Q: A leucine sits just past two prolines in a loop of the target, a betaproteobacterial carboxypeptidase regulatory-like domain-containing protein. An 83-residue helical minibinder is modelled against that loop and the acidic surface nearby.

Target: MKFRKLIILAFFCIQSPPVLAVEPEILEYRGVKYVSGGMNEAERKKMDKLASRFPMHMVLTSTAVDGPIEGALVTVKNLSGDVILQEESQGPLFFVEVVGGRYTVEATYNGQTLTETKDLTGRRYLRLRFKFAE

Starting binder: SEMEEIFRLVAEIMRLRARAMELFRELRGRGVEEEEREFRRTYRKVARAYNNAKSPEEKLRILRAFVAYMRRTVEALEALERQ

The predicted pose of the binder on its target:
């Protein structure tokens, strides 16, 4: 009897507000799978576990920002110039499931656009780094 | 209590998100891709603001505005689906 009151009070006192999940999730753009995240340690660990499933890896950083960035507009184009993916980053890491081939990636952050062209042919992973000054 | 309302609104937000994602999937190819991107971006921004808010009062203000936004979004998508 006495512990029942204590248990109820302790439950109420230690109950914390629920958290809305913002963990990285695999999304699709016109059939192309991608995932972005890494705004905190938990997201970074989730991204690290997903890395082997995606051939294209991007890292987006800014020298003008203390800490991780998000909201860069990422545009992936194939060799023909077709946009196969255009999405905003959800952290400093951005992974895309692509087949072998040559890709041009444009990333825009705070009005600055950076461009990289890389060929995945004969490689397991393609790594691109975008370092913004904004 | 404020905490009971917070749990209820979070559950509603999770339900509305699931419904919105289902509707975006059903409407794929019908010109809602920009709306889906805006919804996903808004959801992440507001969910982070809710998680980071320090007081139950501030959390409630965020959640009430968030539920209103999500209900309007689902209603608009359902109207489009009926066309």
């Amino acid at each position: 009897m006495k512990f029942r009151k204590l248990i109820i009070l302790a439950f109420f006192c230690i109950q914390s507000p629920p958290v809305l999940a913002v963990e990285p999730e695999i999304l699709e753009y016109r059939g192309v799978k991608y995932v972005s995240g890494g705004m905190n340690e938990a997201e970074r660990k989730k991204m690290d576990k997903l890395a082997s499933r995606f051939p294209m890896h991007m890292v987006l950083t800014s020298t003008a920002v203390d800490g991780p960035i998000e909201g860069a507009l990422v545009t992936v184009k194939n060799l023909s110039g077709d946009v196969i993916l255009q999405e905003e980053s959800q952290g400093p890491l951005f992974f895309v499931e692509v087949v072998g081939g040559r890709y041009t990636v444009e990333a825009t952050y705070n009005g600055q656009t950076l461009t990289e062209t890389k060929d995945l042919t004969g490689r397991r992973y393609l790594r691109l780094r975008f370092k913004f000054a904004e | 209590s404020e905490m009971e309302e917070i749990f209820r609104l979070v559950a509603e937000i999770m339900r509305l998100r699931a419904r919105a994602m289902e509707l975006f999937r059903e409407l794929r190819g019908r010109g809602v891709e920009e709306e889906e991107r805006e919804f996903r971006r808004t959801y992440r921004k507001v969910a982070r603001a809710y998680n980071n808010a320090k007081s139950p009062e501030e959390k409630l203000r965020i959640l009430r505005a968030f539920v209103a936004y999500m209900r309007r979004t689902v209603e608009a998508l359902e109207a489009l689906e009926r066309q």

What kind of evidence is there?

A: All structures and outcomes are computed, not measured. Each trial mutates the template, meaning the best binder so far.

Q: Does R41Q+Y43Q bind more tightly or more loosely than the template?

A: More loosely, by prediction. In helix 2, Arg41 grazes target Glu88, and Tyr43 grazes target Leu20 and Ala21. The variant has no reliable placement, so its contacts cannot be read.

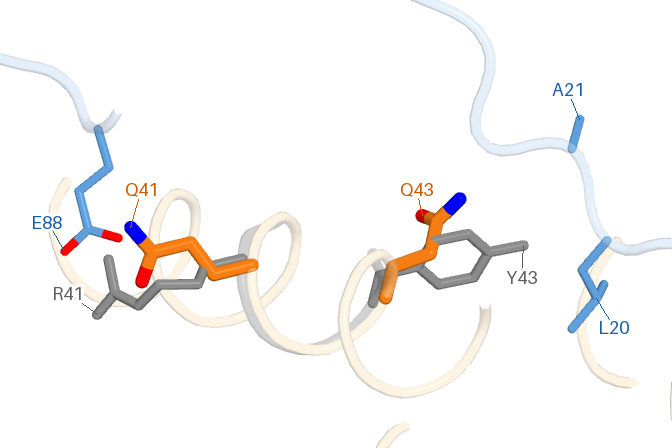
R41Q+Y43Q laid onto the earlier pose near target Leu20, Ala21 and Glu88, with old side chains gray, new ones orange and target residues blue. In every panel, a dashed line is a polar contact in that particular model; a bond that most other predictions lack is treated as absent in the text.

Q: Does V10A+I13V+E33D compromise binding?

A: No, it is predicted to match the template, which stays. In helix 1, the smaller Ala10 keeps target Pro18 but loses Leu20, which Val13 still reaches. Position 33 makes no steady contact either way.

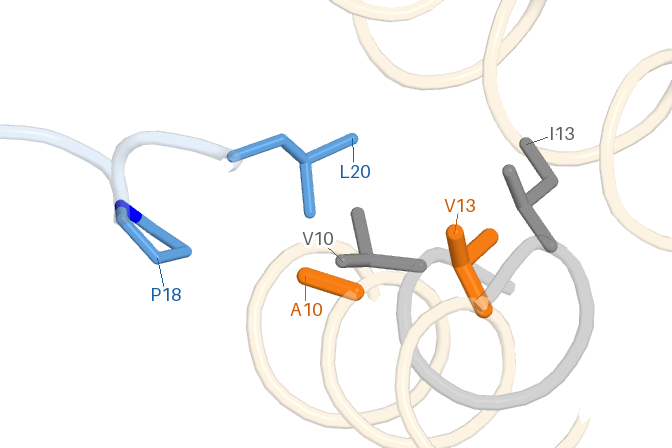
V10A and I13V beside target Pro18 and Leu20.

Q: How does M14D+E33D+K45H compare in affinity?

A: It outperforms the template in the model and replaces it. His45 hydrogen-bonds to target Glu70, where lysine had no steady partner. Asp33 brushes target Tyr29, and position 14 still skims Leu20. Binder Arg37 and Tyr43 gain hydrogen bonds to the target backbone, while Phe66 leaves target Leu20. The added bonds may help, but no mutation is isolated.

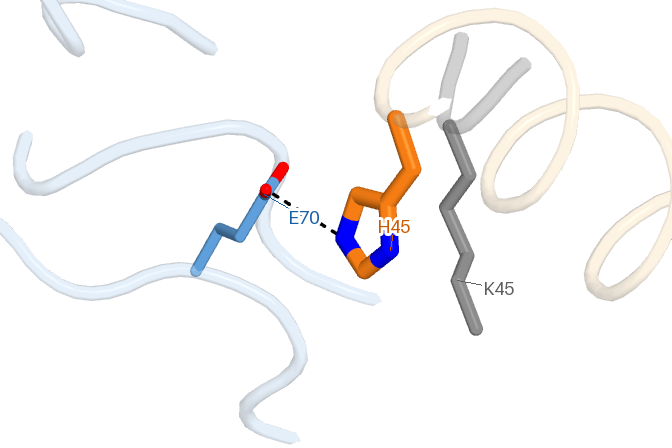
K45H beside target Glu70.

Q: How does N52D+F66Y stack up?

A: Ahead, as computed, so both carry forward. Neither position holds the target before or after, and binder Arg17 even loses its salt bridge to target Glu25. The contacts do not explain the gain.

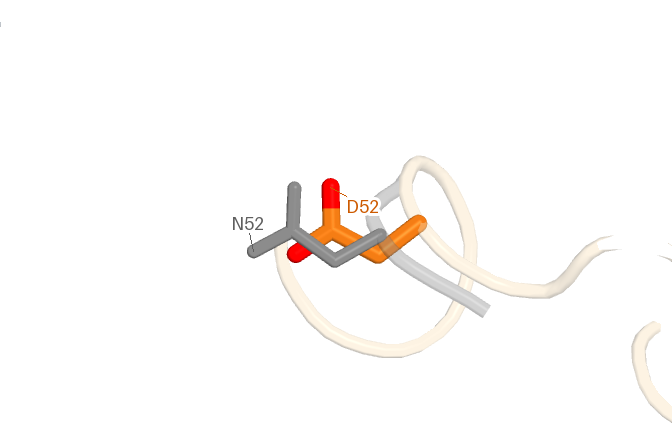
N52D, with no target residue close enough to draw.

Q: Is E4A+I13V+E36A worth synthesizing for tighter binding?

A: Likely so: predicted binding improves, making this the template. Val13 lightly meets target Leu20, while positions 4 and 36 stay out of contact. Binder Arg17 and Arg40 gain salt bridges to target Glu25 and Glu87. Shedding two negative charges may suit this acidic surface.

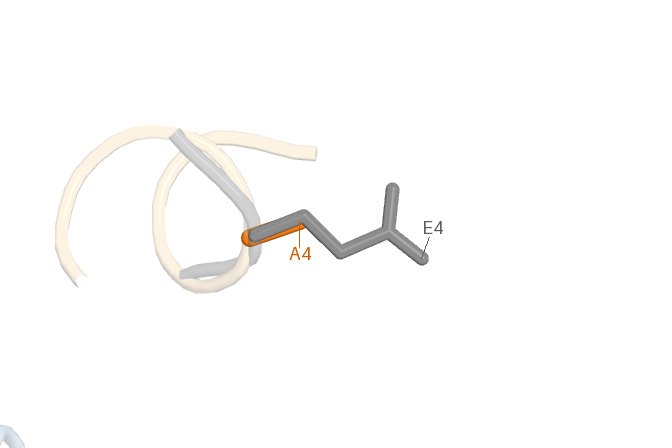
E4A, with no target residue close enough to draw.

Q: Does D14E+R17E+R44K do anything to binding?

A: Yes, it greatly weakens predicted binding. Glu14 loses a faint contact with target Leu20, and reversing the charge at 17 breaks the bridge to target Glu25. Lys44 meets target Val22 and hydrogen-bonds to Gln90, but lacks arginine's bridge to Glu70. The lost charge pairs are plausible causes.

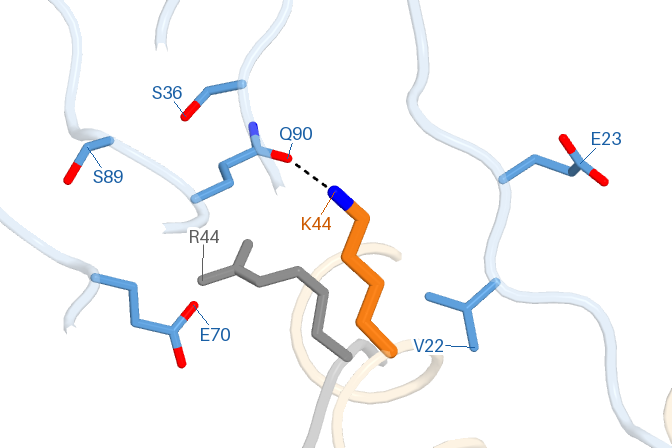
R44K among target Val22, Glu70 and Gln90.

Q: Is M3T+N51L tighter or looser?

A: Far looser in the model. Thr3 gives up methionine's contact with target Pro17. Leucine's side chain cannot make Asn51's hydrogen bond to the target Leu20 backbone. The binder also moves, and its Lys59 leaves Pro17.

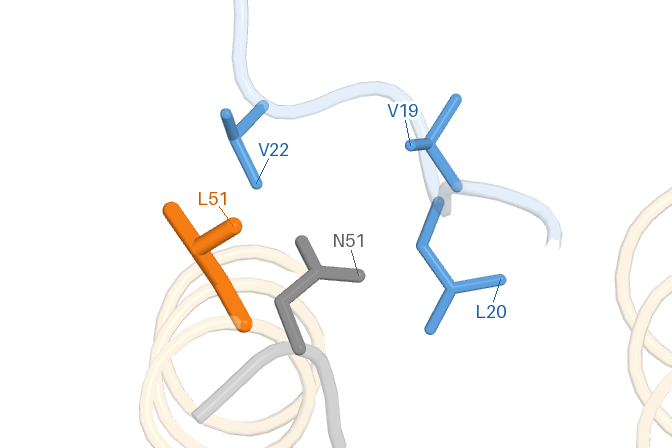
N51L near target Val19, Leu20 and Val22.

Q: Does F7R compromise binding?

A: No, computed binding is about equal, and Phe7 stays. Arginine still lies against target Pro18 and adds a hydrogen bond to the Ser16 backbone, so a ring seems unnecessary here.

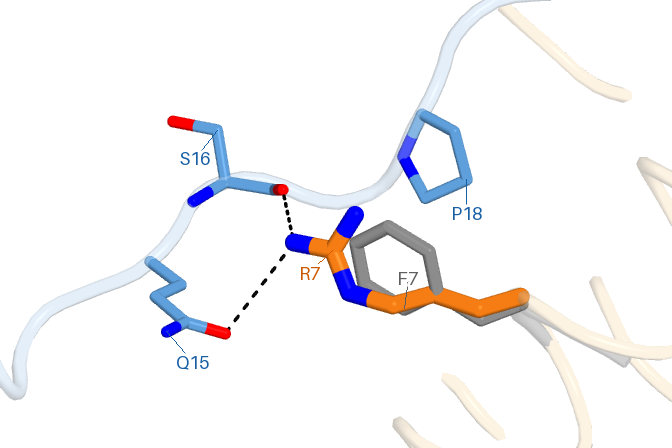
F7R beside target Gln15, Ser16 and Pro18.

Q: How does M3K+R37W compare?

A: It falls far short in predicted affinity. Lys3 trades target Pro17 for glancing contacts with Phe12 and Cys13. Trp37 keeps touching target Glu88 but loses arginine's bridge to Glu87 and hydrogen bond to the Gln86 backbone. Bulk may be a poor substitute for those polar links.

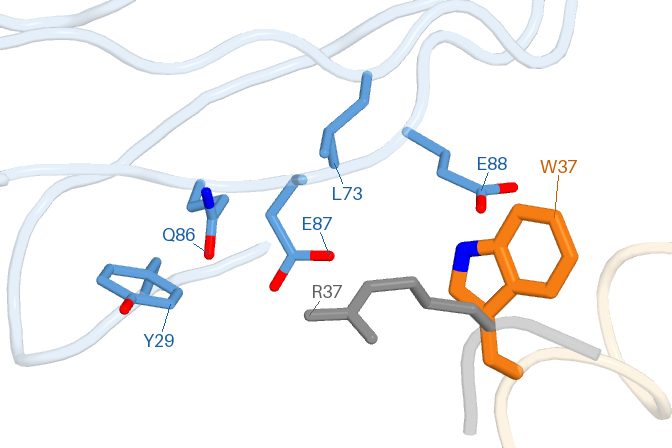
R37W beside target Gln86, Glu87 and Glu88.

Q: Where does F7Y+A47L stand?

A: Far behind, by prediction. Tyr7 keeps target Pro18 and bonds to the Ser16 backbone, while Leu47 reaches Val22 as well as Leu20. But binder Val10 and Tyr50 lose Pro18, and Tyr43 loses its bond to target Ala21. The larger residue at 47 may crowd the loop, though it is not tested alone.

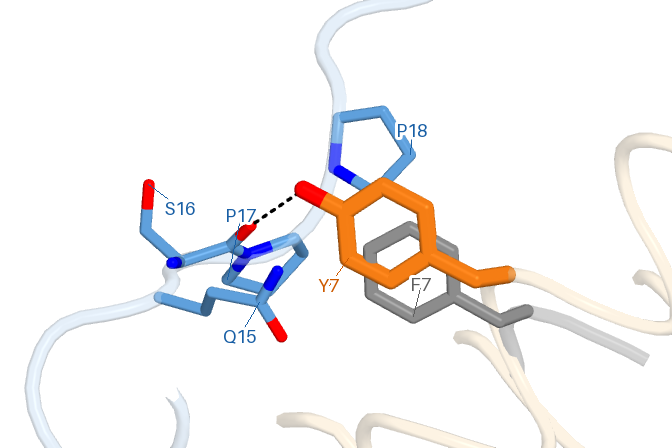
F7Y beside target Ser16, Pro17 and Pro18.

Q: Is R28G worth making?

A: Probably: it is predicted to bind better and becomes the template. In this binder loop, arginine has no steady contact, and glycine only skims target Arg30. Binder Arg37 loses its bridge to target Glu87, so contacts explain little. Added flexibility, or less positive charge near Arg30, might help.

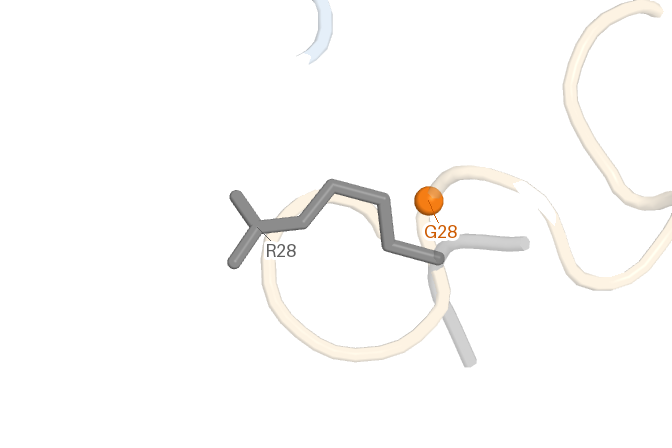
R28G, with no target residue close enough to draw.

Q: Does F7W+V13T+D14Y change binding at all?

A: Not really; the prediction is neutral, and the template stands. Trp7 keeps target Pro18, while the more polar Thr13 loosens its hold on Leu20. Tyr14 rests against Leu20 and bonds to the target backbone at Val19 and Ala21. Gains and losses may cancel.

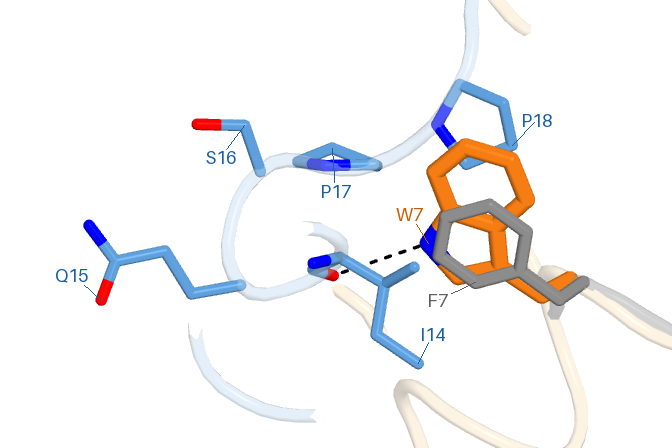
F7W beside target Ser16, Pro17 and Pro18.

Q: Does R41I tighten or loosen binding?

A: It loosens it sharply in the model. Isoleucine swaps the salt bridge to target Glu88 for a nonpolar contact with Leu27. Binder Asp33 loses target Arg30, and Arg37 loses Leu73 and Gln86. New bridges from binder Arg37 and Arg40 do not compensate, suggesting that Arg41 helps seat helix 2.

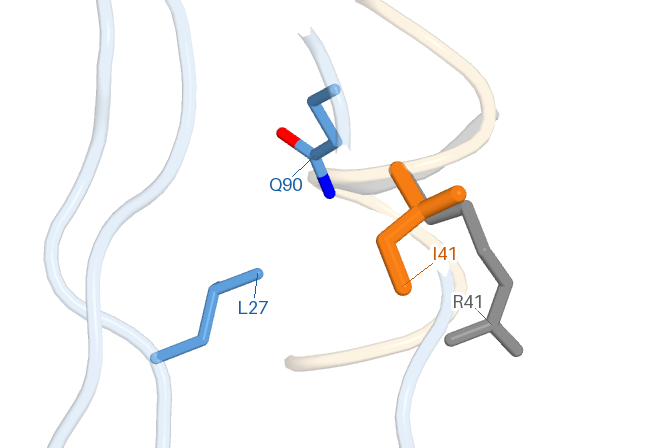
R41I near target Leu27 and Gln90, with the old binder laid onto the new pose.

Q: Does F7M+G29S+R40E compromise binding?

A: Yes, severely, as computed. Met7 retains target Pro18, and Ser29 drops a faint contact with target Arg30. Glu40 forfeits the bridge to target Glu87 and puts negative charge near an acidic strand, the likeliest culprit.

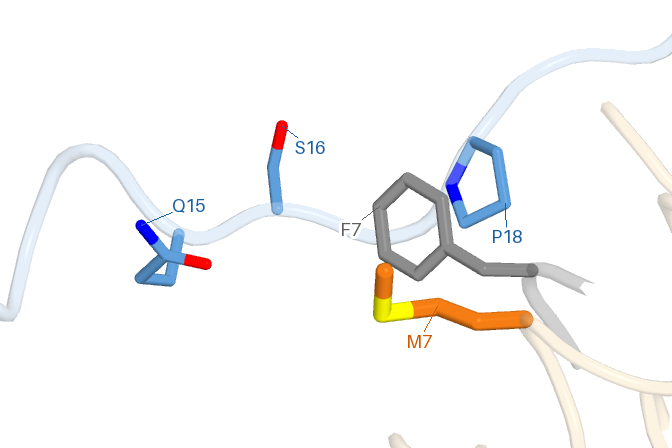
F7M beside target Gln15, Ser16 and Pro18.

Q: How does R40T+R48N+N51W compare?

A: It falls well short in the predictions. The original residues bridge to target Glu87 and Glu70 and bond to the Leu20 backbone, respectively. The variant's position is too uncertain to say what replaces those links.

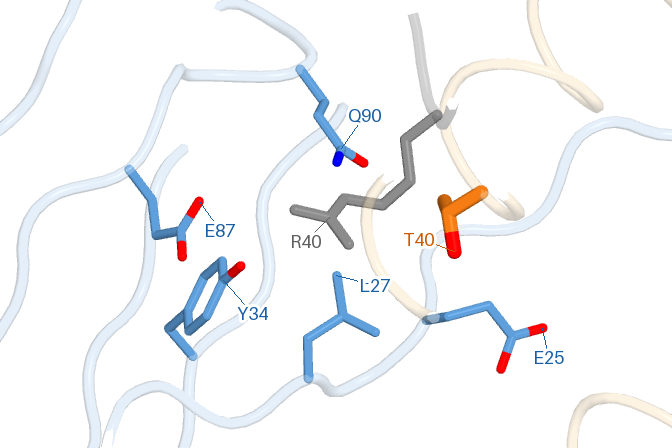
R40T near target Glu25, Leu27 and Glu87.

Q: How does I6F+V10I+G29Y stack up?

A: Behind on predicted binding. Phe6 adds target Pro17 to Pro18, Ile10 keeps Pro18 and Leu20, and binder Tyr29 leans on target Arg30. However, binder Val13 loses Leu20, and Tyr43 no longer rests against target Ala21. The extra bulk may disturb the fit.

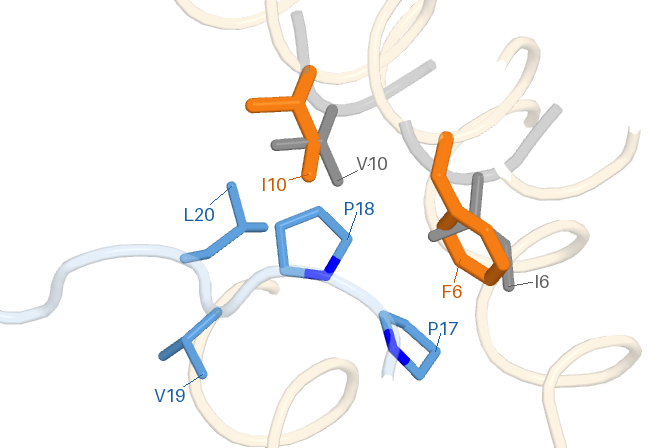
V10I and I6F along target Pro17, Pro18, Val19 and Leu20.

Q: Is R37K+R48Y+N51L worth synthesizing?

A: No, it is expected to bind much worse. Lys37 bridges to target Glu87 but loses Leu73, Glu88 and the Gln86 backbone. Tyr48 exchanges the bridge to target Glu70 for contacts with Val22 and Met39 and a hydrogen bond to Glu43. Leu51 again lacks the Leu20 backbone bond, a possible common cause with M3T+N51L.

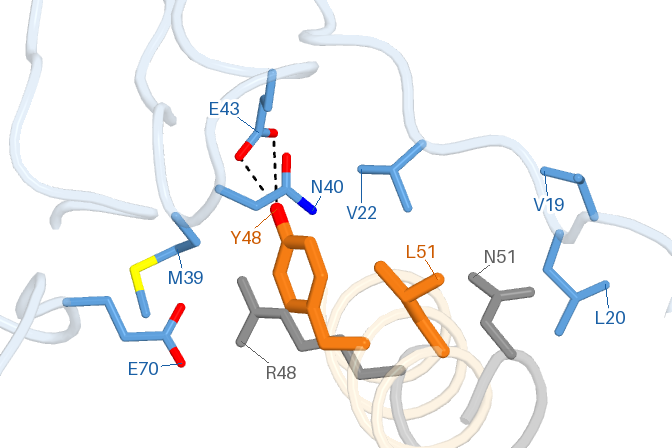
R48Y and N51L near target Leu20, Val22, Met39, Glu43 and Glu70.

Q: Which design is best overall?

A: The template carrying E4A+I13V+M14D+R28G+E33D+E36A+K45H+N52D+F66Y. It is predicted to bind far better than the start, with a confidently modelled interface.

Final binder: SEMAEIFRLVAEVDRLRARAMELFRELGGRGVDEEAREFRRTYRHVARAYNDAKSPEEKLRILRAYVAYMRRTVEALEALERQ

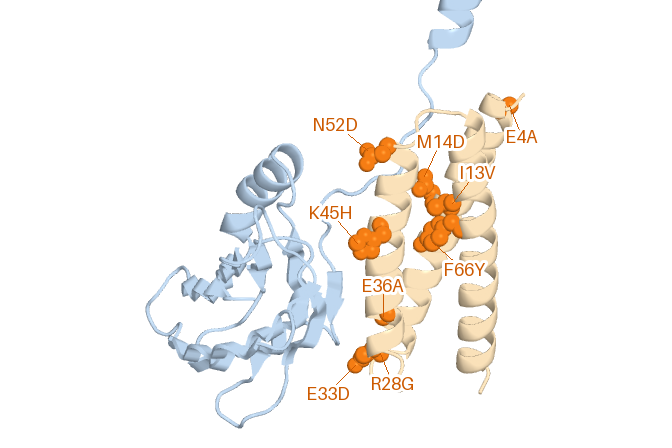
The final complex, with the target pale blue, the binder pale orange and changed side chains as orange spheres.

Q: What does this target want from a binder?

A: The predictions favor a nonpolar cradle for target Pro17, Pro18 and Leu20, built from binder Met3, Ile6, Phe7, Val10, Val13, Ala47 and Tyr50, with position 7 fairly tolerant. Binder Tyr43, Tyr50 and Asn51 supply hydrogen bonds to that loop's backbone.

They also favor arginines at binder positions 17, 37, 40, 41, 44 and 48, facing target Glu25, Glu70, Glu87 and Glu88, with binder Asp33 opposite target Arg30 and glycine at binder position 28.

They disfavor replacing those arginines, Met3 or Asn51, and enlarging binder positions 6, 10 or 47. Of these warnings, only the one for Arg41 rests on a single mutation; the others are inferred from combinations.